# Mutating a nanobody against a UPF0758 domain-containing protein

The surface this nanobody covers is a patch of helices and adjoining loops, where charged side chains lie among small alanine, glycine and serine residues. It belongs to a UPF0758 domain-containing protein from Deltaproteobacteria bacterium RBG_13_52_11.

Target sequence, possibly one domain of the protein: MDTAPGQRWRHPGGKLRELGPKNLSDAELLAILISAGIKGKPAEKIAEEILARFGSFKGMVNQPLKKFLEIKGLGAVKIHRIAAAFEIARRMGGRQ

Starting nanobody: EVQLQASGGGLVQAGGSLRLSCAASRSTFRINTMGWYRQAPGKQRELVASISRGGYTYYPDSVKGRFAISRDNAENTVYLQMNSLKPEDTAVYYCNTTTETGREFWGQGTQVTVSS

Here is the predicted structure of the unmutated complex.
């Protein structure tokens, strides 16, 4: 059994629903943006590698696309989702 | 708050080795990523090595194959083994932790000087 009785989540999306977004780690937030992993590598593992490569969300800013593509499981669609989320955040914080 | 104590720096001849260590104080924050950065005079701070909770490691090409990062989760301690040191590795080395919610904590730094 992968999940104990009474546990409601196995993935970051379920954790978000149960506990709200403020209770998610940065890796879990990225995993939700990535949506799905690849064979043998769940989205949360891809997210951990992104954060280890760049240090933090702040460290991901202005990084060349080439560096993201070096992470296995991170293709154009997933990178575009991350880029869109970061642009939304930039507009919310930098609009004036 | 997480306090970081870094040690192991010093003066070494080119080709030599040093081992850095960094202990993080206990806190209520769950540590996600631990790493080492360095900054030489007149240069930007750069990531040298990082390790995730799951054991994934990253190294830039400049140190890959020469440096090895490891962590002891029971002691909240991260280590950097630096081999085949070059004069260009001379810098202040800073350890860093990032919590699961993106809070960053930095150590005070330790000087590494590699003489030719």
């Amino acid at each position: 059994m992968d999940t104990a009785p009474g546990q409601r989540w196995r993935h970051p999306g379920g954790k978000l629903r149960e506990l709200g977004p403020k209770n998610l780690s940065d890796a879990e937030l990225l995993a939700i943006l990535i949506s799905a992993g690849i064979k043998g590598k769940p989205a949360e593992k891809i997210a951990e590698e992104i954060l280890a490569r760049f240090g933090s969300f702040k460290g991901m800013v202005n990084q060349p696309l080439k560096k993201f593509l070096e992470i296995k499981g991170l293709g154009a669609v997933k990178i575009h989702r991350i880029a869109a989320a970061f642009e939304i955040a930039r507009r919310m914080g930098g609009r004036q | 708050e997480v306090q970081l104590q870094a040690s192991g720096g010093g003066l070494v001849q080119a080709g030599g080795s040093l081992r850095l260590s960094c202990a993080a104080s206990r806190s209520t924050f769950r540590i996600n990523t631990m790493g080492w950065y360095r900054q030489a005079p007149g240069k930007q701070r750069e990531l040298v090595a990082s390790i995730s909770r799951g054991g994934y490691t990253y190294y830039p090409d400049s140190v890959k194959g020469r440096f090895a990062i490891s962590r002891d989760n029971a002691e909240n301690t991260v280590y950097l083994q630096m081999n085949s040191l070059k004069p260009e590795d001379t810098a202040v080395y800073y350890c860093n932790t990032t919590t699961e919610t993106g809070r960053e904590f930095w150590g005070q730094g330790t000087q590494v000087t590699v003489s030719s």

All structures and binding outcomes here come from computation, not measurement. Residues are numbered sequentially along each chain, not by an antibody scheme. Each round mutates the nanobody's binding loops (CDRs) in the best design so far and is compared with that design.

## Round 1: Y58N and E100D

Let's talk about Y58N with E100D: the pair is predicted to hurt binding. In CDR2, Tyr58 rests against target Arg53. In CDR3, Glu100 touches target Ser25 and shares a backbone hydrogen bond with target Asp26. Both replacements are shorter, but the variant cannot be placed reliably, so the cause is unclear. Neither is kept.

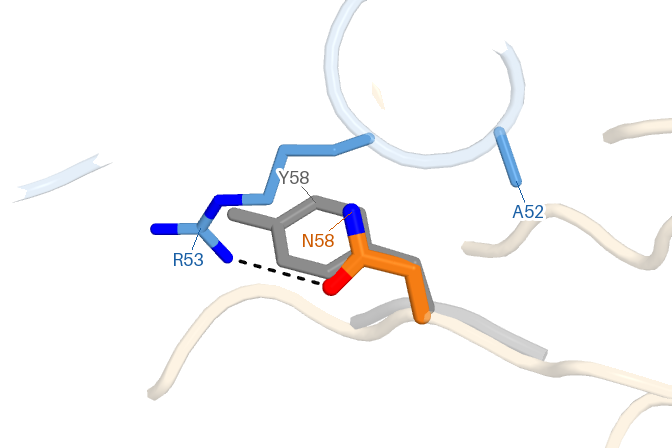
Y58N near target Ala52 and Arg53, with the old side chain gray, the new one orange and target residues blue. These views use one predicted model apiece and draw its polar contacts as dashes; the discussion ignores those that don't recur across predictions.

## Round 2: Y58Q, E100K and E104T

Should Y58Q, E100K and E104T be adopted, the target is expected to be held more weakly. They remove the ring beside target Arg53, reverse a charge near target Ser25, and replace the CDR3 glutamate that hydrogen-bonds to target Ser56. No dependable pose emerges, and all are dropped.

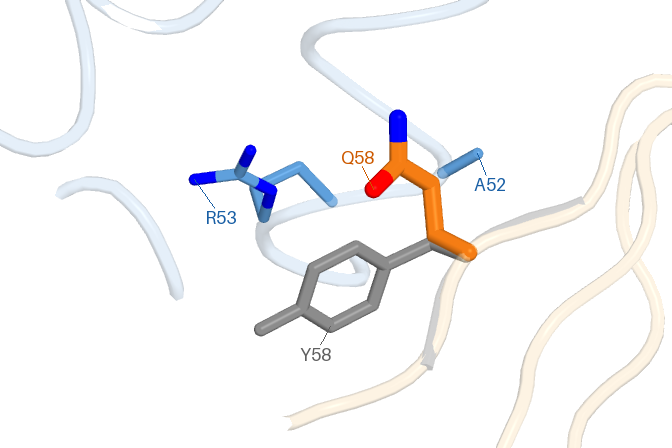
Y58Q laid onto the earlier pose, beside target Ala52 and Arg53.

## Round 3: S50W and Y58V

The S50W and Y58V variant is predicted to bind less strongly. Ser50 in CDR2 hydrogen-bonds to the backbone of target Ala52. Tryptophan replaces that small hydroxyl with a bulky ring, while valine offers target Arg53 less surface than tyrosine. The new contacts are uncertain, and the starting design stays.

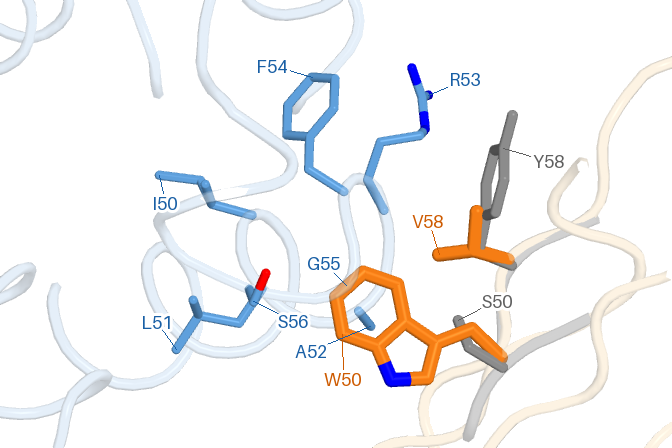
S50W and Y58V overlaid on the earlier pose, along target Ile50 to Ser56.

## Round 4: G54M and T101D

G54M with T101D is predicted to be detrimental to binding. Gly54 in CDR2 only grazes target Lys45 and Glu48, as Thr101 in CDR3 does target Leu24 and Asp26. The added aspartate might repel Asp26, though there is no trustworthy pose to confirm it. Both are discarded.

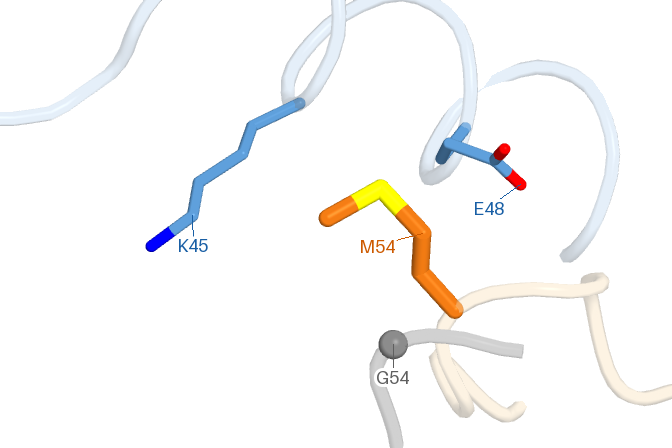
G54M near target Lys45 and Glu48.

## Round 5: T98V

In the T98V variant, modelled recognition of the target is better. Thr98 in CDR3 hydrogen-bonds to the backbone of target Gly55, whereas valine, similar in shape but nonpolar, only brushes that residue. The contacts do not explain the gain; perhaps the bond fails to repay the cost of stripping water from the hydroxyl. T98V is carried forward.

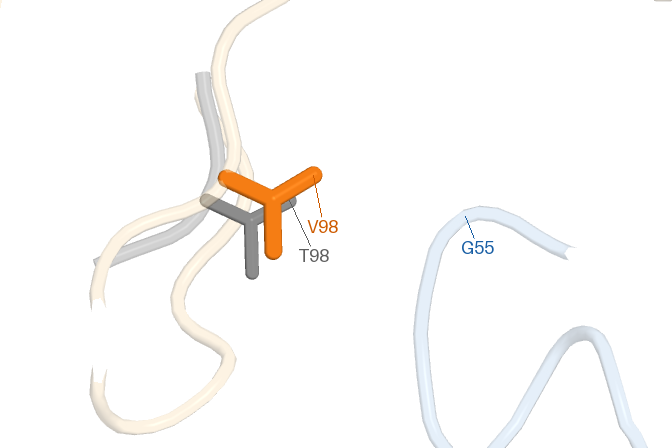
T98V beside target Gly55.

## Round 6: Y58Q

Consider Y58Q alone: it is predicted to hurt binding greatly. In the best design so far, Tyr58 both lies against target Arg53 and hydrogen-bonds to it. Glutamine can form hydrogen bonds too, yet gives no reliable pose, which suggests that the ring matters. Tyr58 stays.

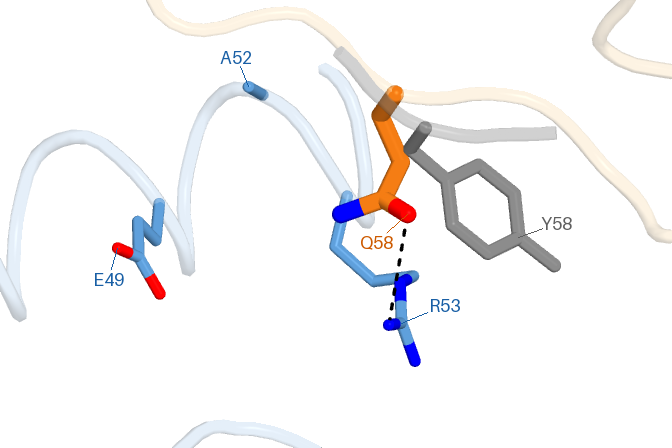
Y58Q with target Glu49, Ala52 and Arg53.

## Round 7: T33I, G54N and Y58E

With T33I, G54N and Y58E, the target is expected to be held far more weakly. Beforehand, Thr33 in CDR1 touches target Ala52, the Gly54 backbone hydrogen-bonds to target Glu48, and Tyr58 engages target Arg53. Glutamate could in principle pair with that arginine, but no convincing complex forms in the model. None is kept.

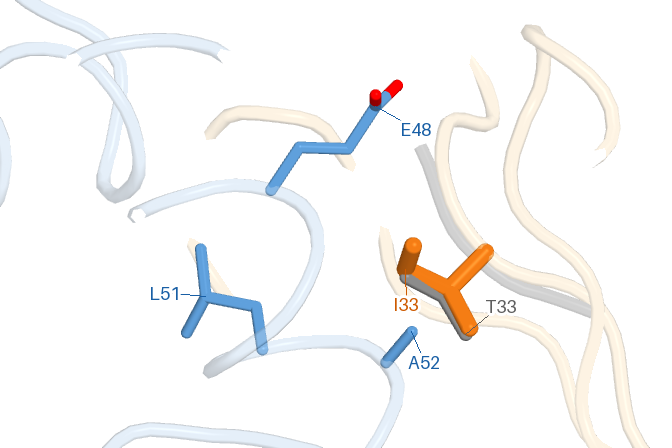
T33I superimposed on the earlier pose, near target Glu48, Leu51 and Ala52.

## Round 8: S52R

The S52R variant is predicted to bind more strongly. Ser52 in CDR2 scarcely reaches target Glu48 and Ala52. Arginine forms salt bridges with target Asp26 and Glu48 and lies along Leu51 and Ala52, so its length and positive charge seem to suit this acidic spot.

The pose also shifts. Binder Asn32 and Tyr56 gain hydrogen bonds to target Asp26 and Glu49, respectively, and Tyr58 meets target Ala52. Binder Glu100 leaves target Ser25, and Gly102 loses its backbone bond to target Asp26. S52R is adopted.

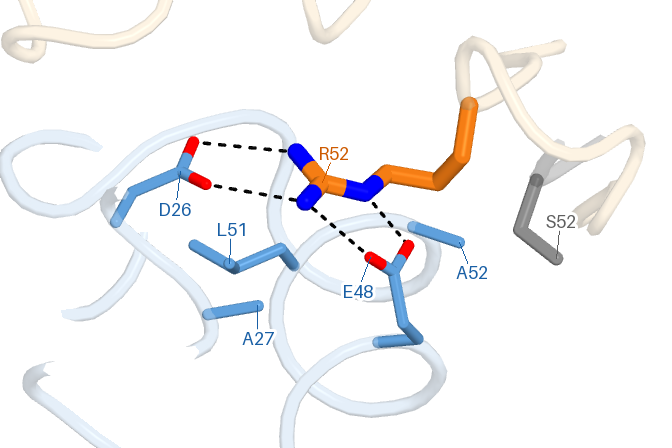
S52R among target Asp26, Glu48, Leu51 and Ala52.

## Round 9: E100Q

Relative to the best design so far, E100Q is computed to weaken binding. Glu100 bonds backbone to backbone with target Asp26, while glutamine keeps no lasting contact. Since that bond uses no side-chain atoms, the effect may be indirect, through the loop's position. Glu100 remains.

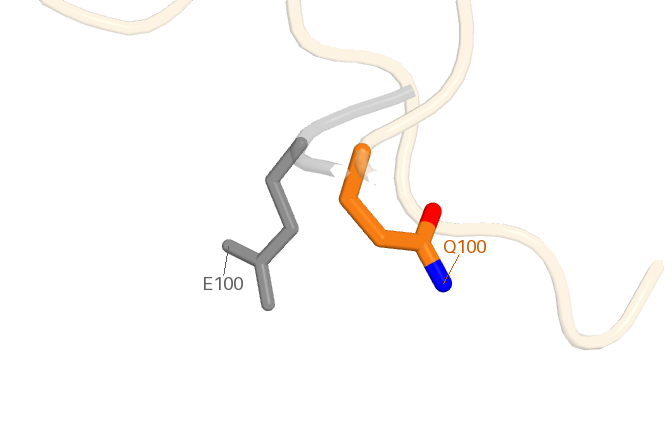
E100Q, with no target residue close enough to draw.

## Round 10: N32Y

In the N32Y variant, predicted recognition is far poorer. Asn32 in CDR1 sits against target Asp26 and hydrogen-bonds to it. Tyrosine may be too large for the space, although its placement is unresolved. The mutation is dropped.

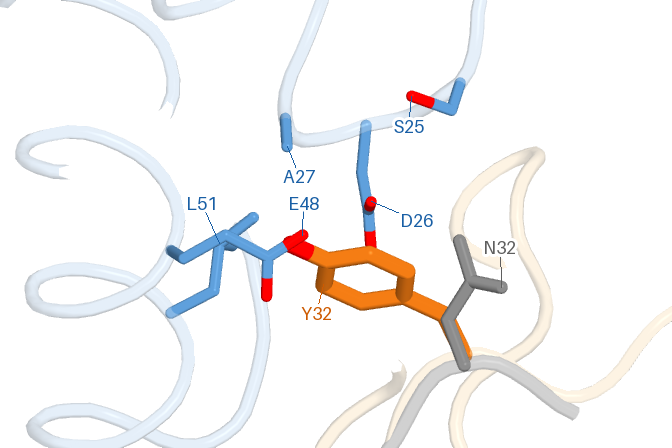
N32Y laid onto the earlier pose, near target Ser25, Asp26 and Glu48.

## Round 11: N32D and Y58W

Let's look at N32D with Y58W: together they are predicted to help binding greatly. Asp32 gives up the bond to target Asp26 and only skims Ser25. Trp58 covers target Ala52 and Arg53 as tyrosine does, without the hydrogen bond.

Binder Glu100 regains target Ser25, and Gly102 regains its bond to target Asp26. Meanwhile, binder Arg52 loses its salt bridge to target Asp26, Tyr56 its hydrogen bond to target Glu49, and Glu104 a contact with target Lys58. The broader ring or the reseated CDR3 could explain the gain, but neither mutation can be credited alone. Both are carried forward.

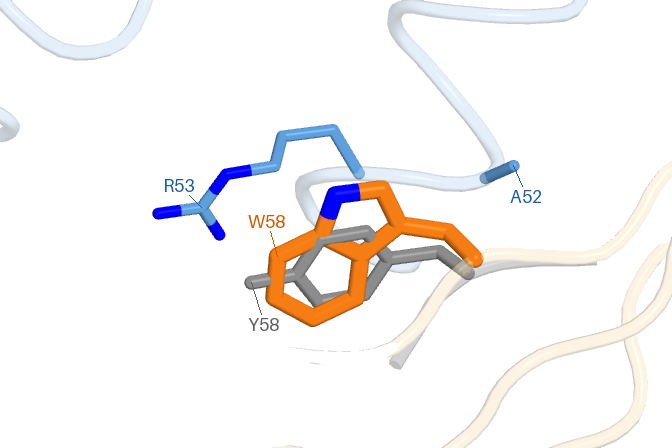
Y58W against target Ala52 and Arg53.

## Round 12: T33L and E100W

Should T33L and E100W be adopted, the modelled grip becomes far weaker. Thr33 lightly touches target Leu51 and Gly55, and Glu100 meets target Ser25 and Asp26. Larger hydrophobic residues may crowd these sites, but the variant has no settled pose to inspect. Both are rejected.

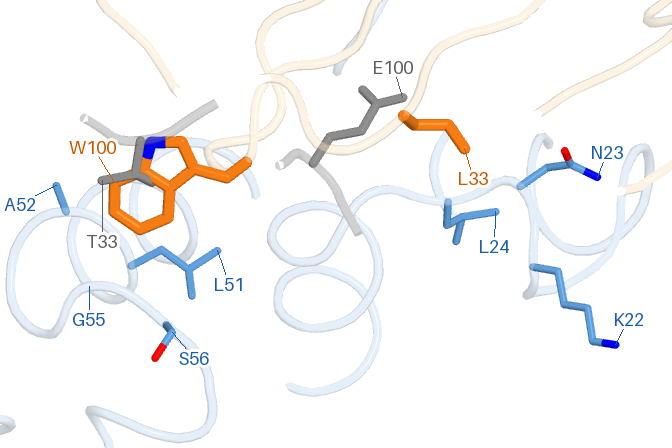
E100W and T33L, with target Lys22 to Leu24, Leu51 and Gly55.

## Round 13: Y56H

The Y56H variant is expected to bind less strongly. Tyr56 in CDR2 spans target Glu49 and Ala52, while histidine reaches only Glu49. The smaller ring probably covers too little of the helix, and Tyr56 stays.

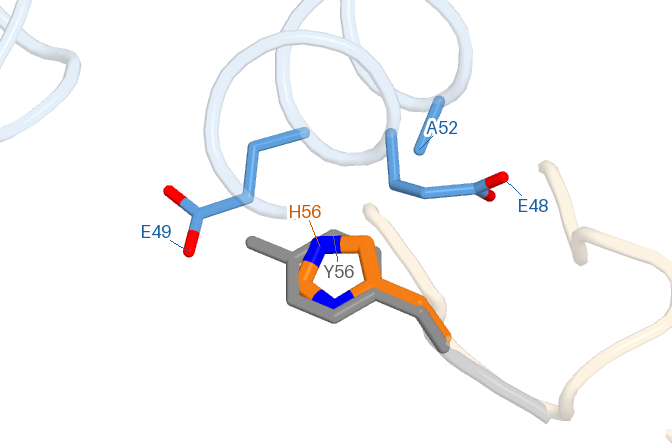
Y56H beside target Glu48, Glu49 and Ala52.

## Round 14: R52K and Y56E

R52K with Y56E is predicted to be highly detrimental. Arg52 pairs with target Glu48 and rests on Leu51 and Ala52; lysine keeps its charge but lacks its flat, branched tip. Y56E swaps a ring for a negative charge beside target Glu49. Either could account for the lack of a credible pose, and neither is kept.

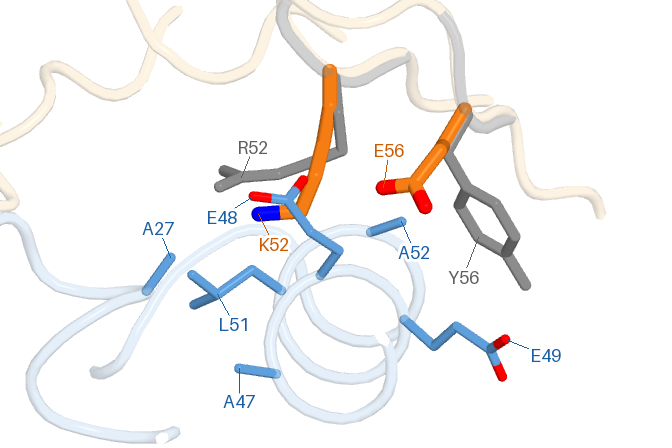
R52K and Y56E overlaid on the earlier pose, near target Glu48, Glu49, Leu51 and Ala52.

## Round 15: T101I

In the T101I variant, computed recognition is far poorer. Thr101 makes only glancing contact with target Leu24 and Asp26, yet isoleucine leaves the pose uncertain. Such light contacts do not explain so large a loss, though the site may disfavor a hydrophobic side chain. T101I is discarded.

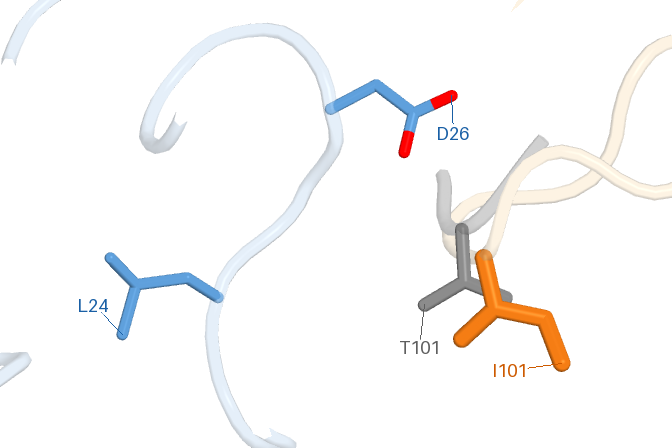
T101I near target Leu24 and Asp26.

## Round 16: T33N, E100T and T101Q

Now take T33N, E100T and T101Q: the combination is predicted to help binding. Asn33 settles against target Gly55, which threonine only grazes. Thr100 preserves the contact with target Ser25 and the backbone bond to Asp26, so these do not require glutamate. The longer Gln101 reaches the backbone of target Lys22 with a new hydrogen bond. Their separate contributions are unknown, and all are adopted.

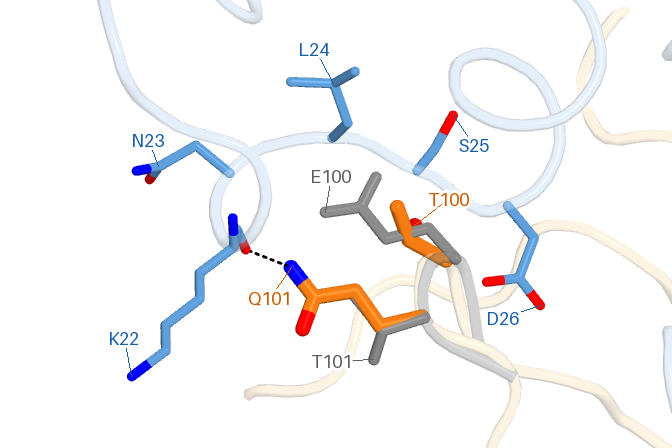
E100T and T101Q along target Lys22 to Asp26.

## Round 17: V98T, T100V and E104S

With V98T, T100V and E104S, the target is expected to be held far more weakly. Thr98 trades valine's packing against target Ser56 for the earlier bond to target Gly55. Val100 keeps the backbone bond to target Asp26 but loses Ser25. Ser104, apparently too short, loses both the hydrogen bond and the packing with target Ser56. Binder Ser50 also stops packing against target Ala52. These losses probably add up, and the mutations are dropped.

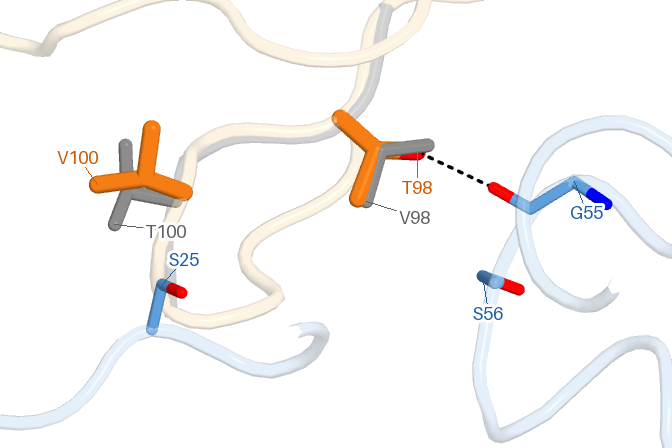
T100V and V98T with target Ser25, Gly55 and Ser56.

## Round 18: Y56Q, W58E and Q101Y

The Y56Q, W58E and Q101Y variant is predicted to bind much less strongly. It removes the rings covering target Glu49, Ala52 and Arg53, along with the glutamine bonded to target Lys22. No clear pose results, in line with earlier ring losses. None is kept.

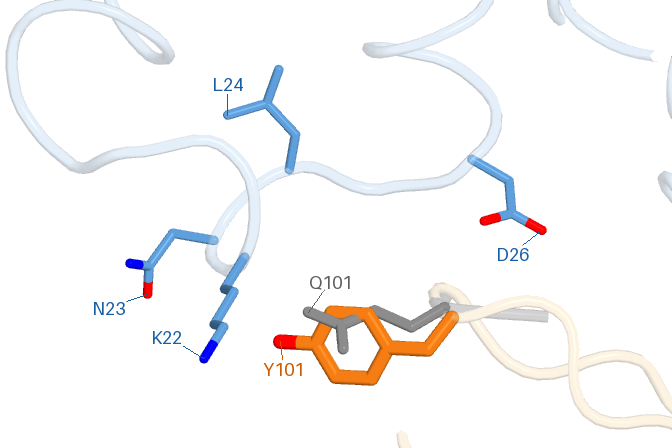
Q101Y superimposed on the earlier pose, near target Lys22, Asn23, Leu24 and Asp26.

## Round 19: S50G

S50G is modelled as detrimental to binding. Ser50 touches target Ala52 and hydrogen-bonds to its backbone, while glycine, lacking a side chain, hardly meets it. Binder Asn33 gains a bond to the backbone of target Gly55, apparently too little to compensate. Ser50 stays.

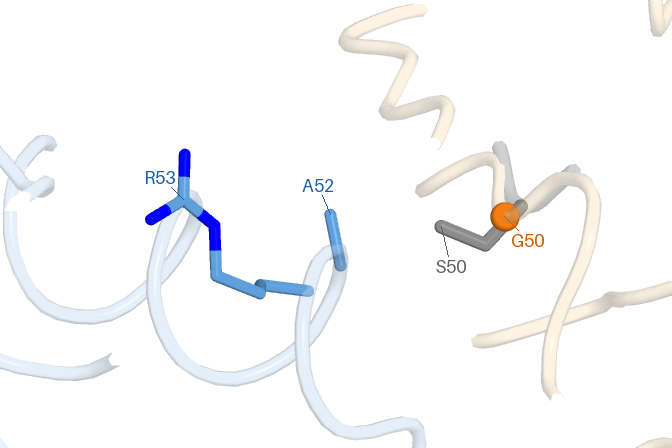
S50G beside target Ala52 and Arg53.

## What this target wants from a binder

The best design overall comes from round 16 and carries N32D, T33N, S52R, Y58W, T98V, E100T and T101Q. It is predicted to bind far better than the start, with a confidently modelled interface.

Final nanobody: EVQLQASGGGLVQAGGSLRLSCAASRSTFRIDNMGWYRQAPGKQRELVASIRRGGYTWYPDSVKGRFAISRDNAENTVYLQMNSLKPEDTAVYYCNTVTTQGREFWGQGTQVTVSS

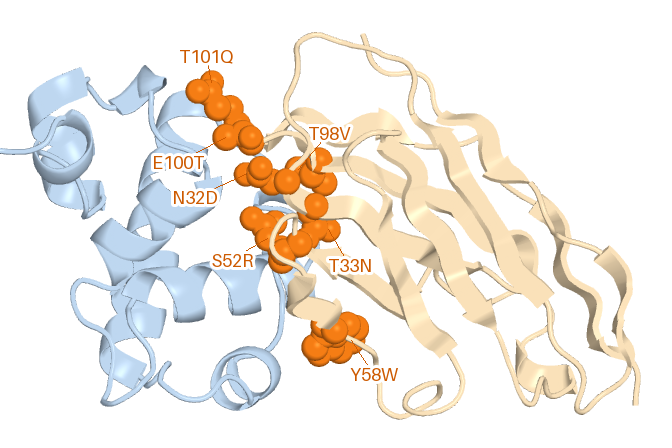
The final complex, with the target pale blue, the binder pale orange and side chains that differ from the start as orange spheres.

The predictions favor a CDR2 that surrounds target Ala52. Small, polar Ser50 bonds to its backbone, long, positive Arg52 pairs with target Glu48, and aromatic Tyr56 and Trp58 cover target Glu49 and Arg53.

In CDR3, they favor nonpolar Val98 and hydrogen-bonding Glu104 against target Ser56, backbone bonds from Thr100 and Gly102 to target Asp26, and polar Gln101 reaching target Lys22. In CDR1, Asn33 rests on target Gly55. Several of these preferences rest only on combined mutations.

The predictions argue against losing the ring at binder position 58, shrinking it at 56, removing the serine at 50, or placing large hydrophobic residues at 32 or 101. They also caution against preserving every hydrogen bond, since a design can give one up and still be predicted to bind better.